# Nanobody changes against a Clostridium sigma-70 region 4 domain protein

The target is an RNA polymerase sigma factor 70 region 4 type 2 domain-containing protein from Clostridium sp.

Target sequence: MSPEEIAEYKEVKHNIKEYIKTLEETDKQILILRYSENLTFTDIAEILGLTESTAKRRYYKTRENYKDFAKK

Starting nanobody binder, numbered sequentially along the chain: QVKLQESGGGLVQPGESLTLSCAVSVRNLRNAVMGWYRQAPGKQREMVASITSVGRTNYLDSVKGRFTVSRDNTKNTVKLQMNSLKPEDTAIYYCNARLSLLGVSIDYWGQGTQVTVSS

Computed backbone of the complex, before any changes:
Amino acid sequence: MSPEEIAEYKEVKHNIKEYIKTLEETDKQILILRYSENLTFTDIAEILGLTESTAKRRYYKTRENYKDFAKK
Amino acid sequence: QVKLQESGGGLVQPGESLTLSCAVSVRNLRNAVMGWYRQAPGKQREMVASITSVGRTNYLDSVKGRFTVSRDNTKNTVKLQMNSLKPEDTAIYYCNARLSLLGVSIDYWGQGTQVTVSS
């Protein structure tokens, strides 16, 4: 991995970290449970007291909103 | 809700042993850092022992050599073996699961189990 590739990777990780900090607690938990533990949306919904459809919708909305965050 | 259920607390005399157990009810928290914390009356909650997903441990200096944390991911349990108990170990002991993503963490806590070492 070149020095330029290492720097770009670190910048992307920093941007993602900063984005996660802006999220409401519920959306933060959905993201962490999905990504770090690879839980199903059924499991996440049970943990957080949501419907499966709400957990899924909020997860994908959070991912879509990152695209707007990253443009700015 | 993530449910962490502690058990094994009680009243003991100095020098005796207890084993605390924490049952984790959520599937696949295998990547969490598990820990035991304690809080005595009028004091701040303090970390006693932690164990990572790969088995690395860390201990409060005052309990090193007396306490041992272990985890069994197959059974979704975490245990704290407490030997040579002293009155100053009297506290409510809490199980904790910490999940992290890119340096951002969330914590799940048990309700606690009382350990009392008589004088």

Every structure and outcome here is a computed prediction, and none comes from a binding measurement.

## The binder's CDR loops

How does the starting binder respond to R30K in CDR1, V54T in CDR2 and L101A in CDR3?

Result: Predicted affinity is higher, and this mutant becomes the running best. The start cannot be placed reliably on the target. Now A101 rests against target I32, Y35 and S36, K30 makes a backbone hydrogen bond to target E37, and T54 has no lasting contact. Alanine may fit where leucine is crowded, but no change is tested alone.

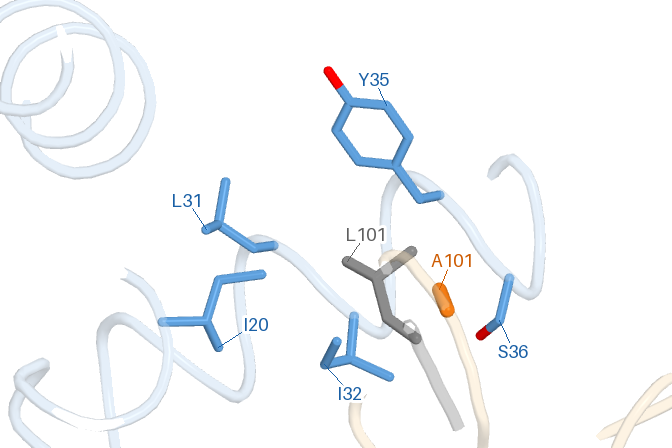
Binder L101A near target I32, Y35 and S36, with the old side chain gray, the new one orange and target residues blue. In every panel, a dashed line is a polar contact in that particular model; the text counts only contacts that most of the models share.

What happens with L99P and G103F, both in CDR3?

Result: Predicted affinity is far lower, and the binder's position becomes uncertain. Before, L99 lies against target E37 and G103 grazes target K17. Proline restricts the backbone and phenylalanine adds bulk where glycine has none, so either could disturb the loop.

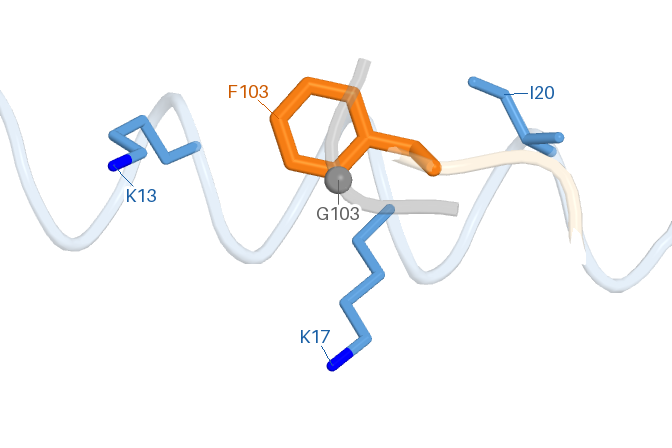
Binder G103F, overlaid on the earlier pose, near target K13, K17 and I20.

How does the binder fare with S100K and Y108P in CDR3?

Result: The mutant has much lower predicted affinity and no dependable binding position. S100 only brushes target S36, whereas Y108 leans on target Q29 and hydrogen-bonds to it. Proline removes that ring and hydroxyl, though the long, charged lysine may share the blame.

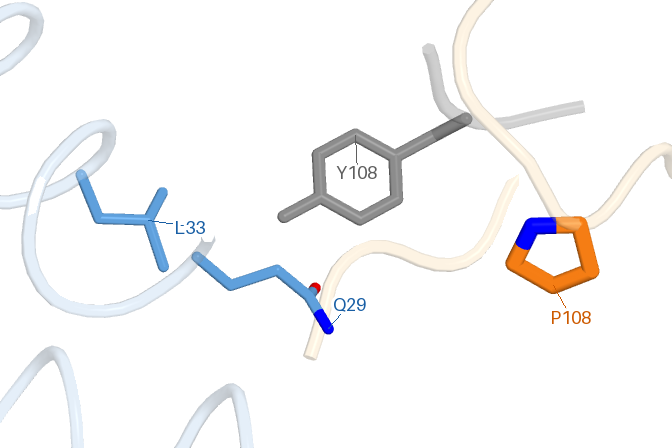
Binder Y108P, overlaid on the earlier pose, near target Q29 and L33.

## CDR3 around target L33

What does L99F do on its own?

Result: It gives higher predicted affinity and is carried forward. Where leucine meets the charged target E37, phenylalanine reaches target L33 and L39, probably better partners for a hydrophobic side chain. Binder Q1 shifts its backbone hydrogen bond from target I47 to E46, and binder V2 takes up the bond to I47. Binder N28 gains a hydrogen bond to target D43, while binder R27 loses its salt bridge there.

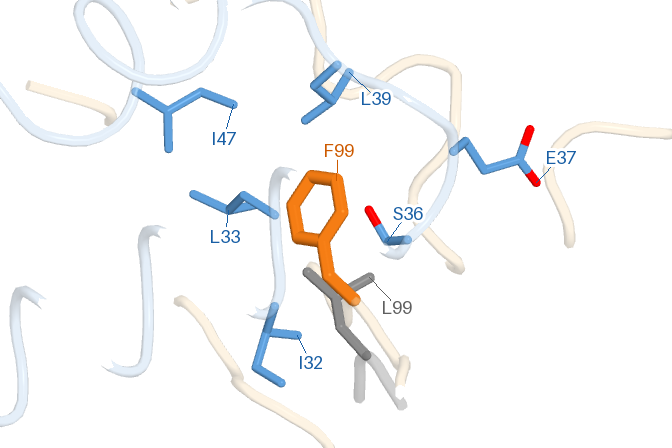
Binder L99F near target L33, E37 and L39.

What follows from Y108W, at the end of CDR3?

Result: Predicted affinity is lower. Tyrosine touches target Q29 and I47 and hydrogen-bonds to Q29, while tryptophan leaves Q29 for target L33, I47 and L48. These hydrophobic partners look suitable, but binder Q1 loses its backbone bond to target E46, so the larger ring may nudge the binder's N-terminus aside.

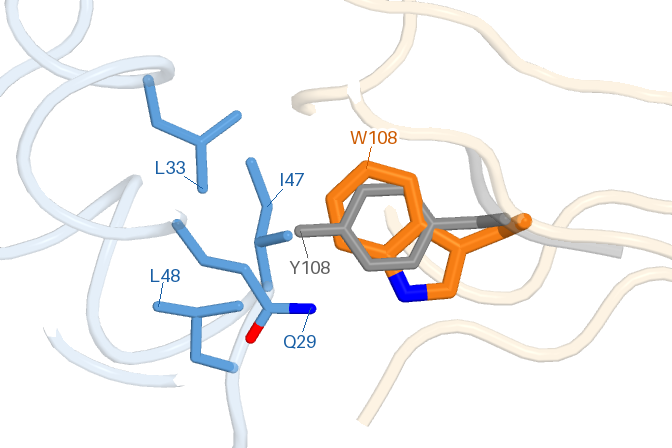
Binder Y108W near target Q29, L33, I47 and L48.

## CDR1 and binder position 106

What is the effect of N28F and L29W in CDR1 with I106Y in CDR3?

Result: Predicted affinity is far lower, with no trustworthy placement. In the running best, N28 hydrogen-bonds to target D43, L29 rests on target I47, and I106 lies across target Q29, I32 and L33. Phenylalanine cannot make that hydrogen bond, and the added rings may crowd the interface.

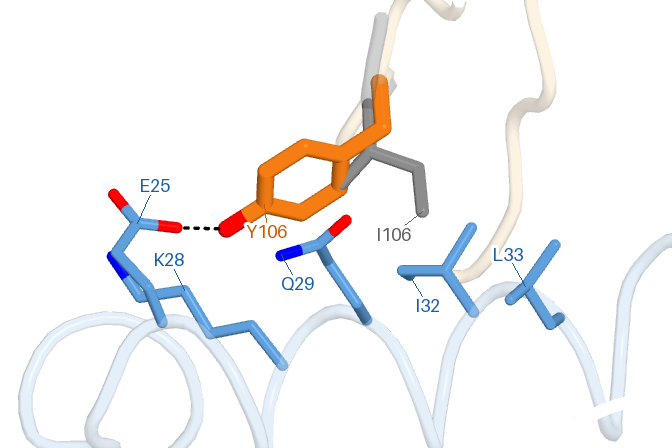
Binder I106Y near target Q29, I32 and L33.

What about I106Y alone?

Result: Here predicted affinity is lower. Tyrosine hydrogen-bonds to target E25 and keeps target Q29 and I32, but gives up L33. Binder Q1 also loses its bond to target E46, and binder L29 leaves target I47. Isoleucine's shape seems to matter more than an added polar bond. The milder loss suggests that the CDR1 changes add to the damage in the previous mutant.

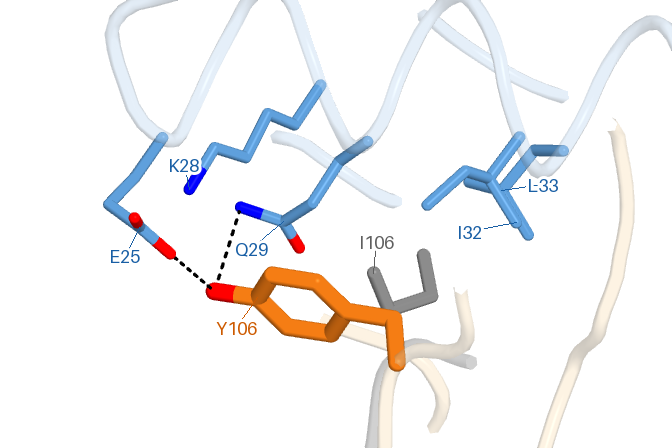
Binder I106Y near target E25, Q29, I32 and L33.

How do R27N and N28K in CDR1 combine with I106V?

Result: Together they give much lower predicted affinity. Position 27 loses its faint touch on target E46, and K28 replaces asparagine's hydrogen bond to target D43 with a salt bridge. The shorter V106 keeps target I32 but loses Q29 and L33. Complementary charge does not rescue this combination, perhaps because hydrophobic contact is thinner.

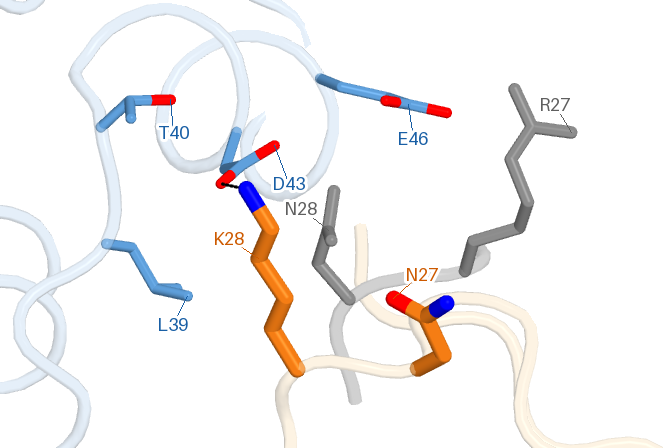
Binder N28K and R27N near target D43 and E46.

What comes of N28P in CDR1 with A101F and I106V in CDR3?

Result: Predicted affinity is far lower, and the binder shifts on the target. P28 loses the hydrogen bond to target D43 and only skims E37, while V106 loses target L33. F101 adds target I20 to alanine's partners, I32 and Y35, but binder L102 loses I20. The ring may be displacing its neighbour.

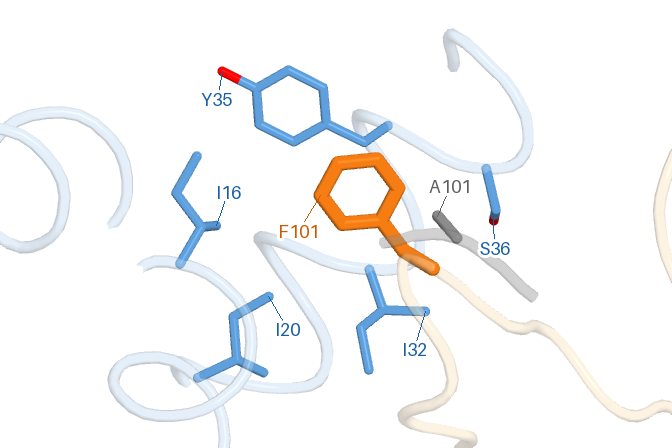
Binder A101F near target I20, I32 and Y35.

## The loops beside target Y35, E37 and I47

How does the running best respond to F99L and A101F in CDR3?

Result: This pair has lower predicted affinity. L99 keeps target L33 but trades L39 for E37, and F101 trades target I32 for I20 while keeping Y35. The hydrogen bonds from binder V2 to target I47 and binder N28 to target D43 disappear. Undoing L99F could explain the loss, so the effect of A101F remains unclear.

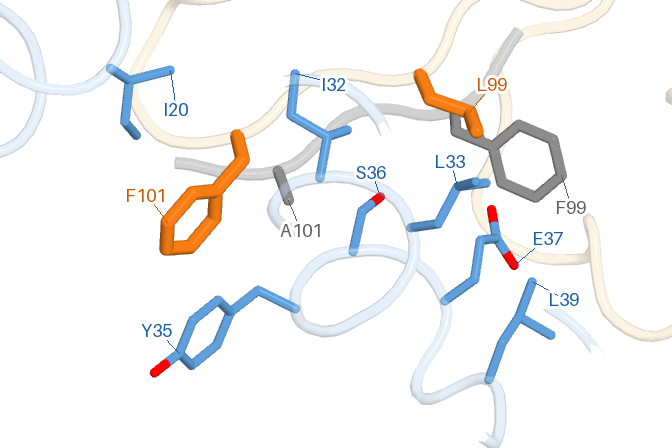
Binder F99L and A101F near target I20, L33, Y35 and L39.

What does L29Y do in CDR1?

Result: This single change makes predicted affinity far lower. Leucine sits against target I47, whereas tyrosine merely grazes target E37. Binder Q1 and V2 lose their backbone bonds to target E46 and I47, although Q1 bonds to I47 instead and binder R27 regains its salt bridge to target D43. Tyrosine is probably too bulky for leucine's place.

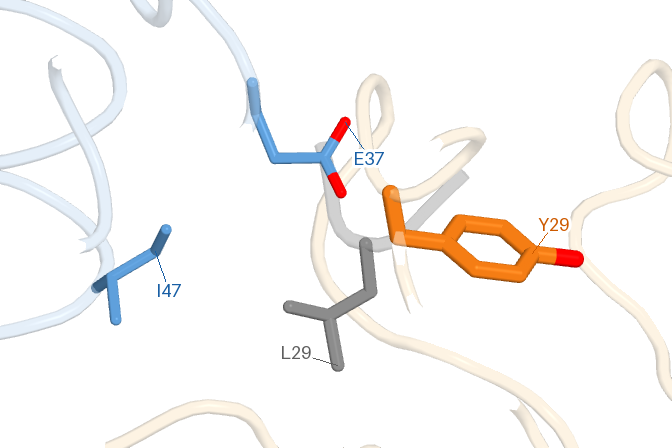
Binder L29Y near target E37 and I47.

What happens with R27T in CDR1 plus S100N and L102V in CDR3?

Result: Predicted affinity is much lower, and no binding arrangement emerges clearly. R27 and S100 touch the target only lightly, but L102 nestles among target I20, L31, I32 and Y35. Valine may be too short for this hydrophobic patch, although the other changes cannot be cleared.

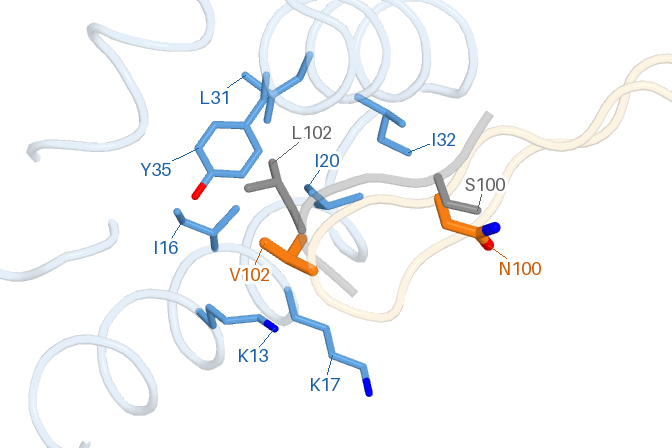
Binder L102V and S100N near target I20, L31, I32 and Y35.

## CDR3 along the target helices

How does the binder fare with S100T and Y108F?

Result: Predicted affinity is higher, and both changes join the running best. Threonine, like serine, just brushes target I32 and S36. F108 gives up tyrosine's contact and hydrogen bond with target Q29, keeps I47 and adds L48. Binder L102 also gains target Y9, and binder I106 gains target K28. Phenylalanine may suit this hydrophobic spot without tryptophan's bulk, but neither change is isolated.

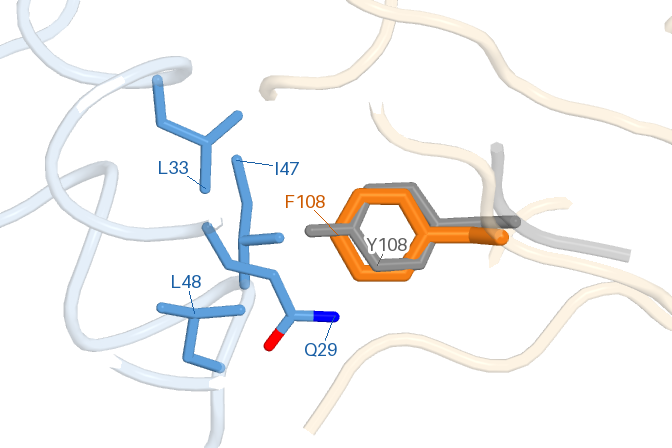
Binder Y108F near target Q29, I47 and L48.

What is the effect of F99P, T100S and S105G?

Result: The mutant's predicted affinity is far lower. P99 loses phenylalanine's firm contact with target L33 and L39, position 100 keeps its light touch, and G105 loses serine's faint contact with target K28. Binder N28 also loses a hydrogen bond to target E46. Removing the ring is a likely cause, though proline and glycine could also reshape the loop.

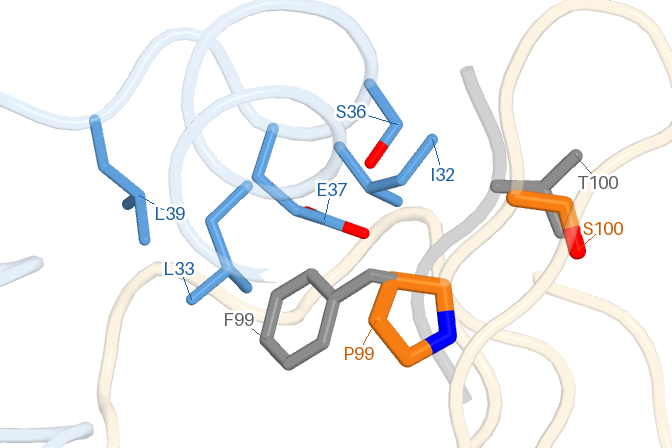
Binder F99P and T100S near target L33, S36 and L39.

What follows from F99K, A101L and G103Y?

Result: Predicted affinity is much lower, and the binder cannot be placed with confidence. Lysine puts a charge where F99 meets target L33 and L39. Leucine and tyrosine add bulk where A101 meets target I32 and Y35 and G103 skims target K17. Any of these could spoil the fit.

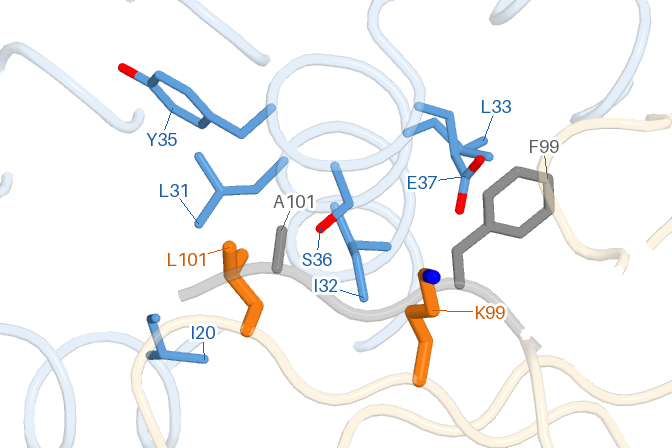
Binder A101L and F99K near target I32, L33, Y35 and E37.

What do T100D and I106R do?

Result: They leave predicted affinity far lower and the binding position unresolved. Before, T100 grazes target I32 and S36, and I106 spans target K28, Q29, I32 and L33. Both changes bring charge beside hydrophobic residues, which is probably costly, and arginine may also be repelled by target K28.

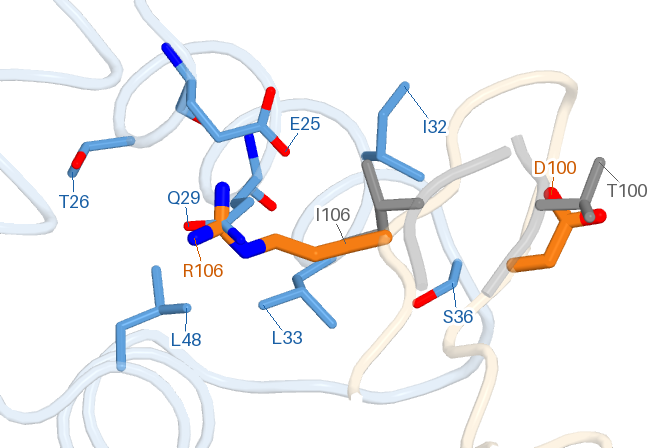
Binder I106R and T100D, overlaid on the earlier pose, near target Q29, I32, L33 and S36.

## The whole complex

The best design overall carries R30K, V54T, L99F, S100T, L101A and Y108F. Its predicted affinity is far higher than the start's, and its interface is modelled with moderate confidence.

Final sequence: QVKLQESGGGLVQPGESLTLSCAVSVRNLKNAVMGWYRQAPGKQREMVASITSTGRTNYLDSVKGRFTVSRDNTKNTVKLQMNSLKPEDTAIYYCNARFTALGVSIDFWGQGTQVTVSS

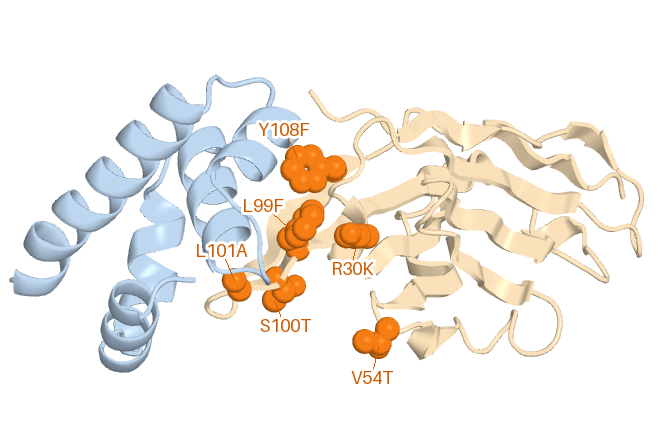
The final complex, with the target pale blue, the binder pale orange and side chains that differ from the start as orange spheres.

## What this target wants

The predictions favor a hydrophobic CDR3 with closely matched side-chain sizes. Binder 99 favors phenylalanine against target L33 and L39, and binder 106 favors isoleucine across target I32 and L33. With less direct evidence, they favor alanine at 101, leucine at 102 among target Y9, I16, I20, L31 and Y35, and phenylalanine at 108 against target I47 and L48. Binder V104, never varied, covers target I20 and I32.

Around target D43, E46 and I47, the favored design keeps leucine at binder 29, hydrogen bonds from binder N28, a salt bridge from binder R27, and backbone bonds from binder Q1 and V2.

The clearest things to avoid are tyrosine at binder 29 or 106 and tryptophan at 108, each of which lowers predicted affinity on its own. Prolines in the contact loops, charges at 99, 100 or 106, and rings at 103 also look unfavorable, though they appear only alongside other changes.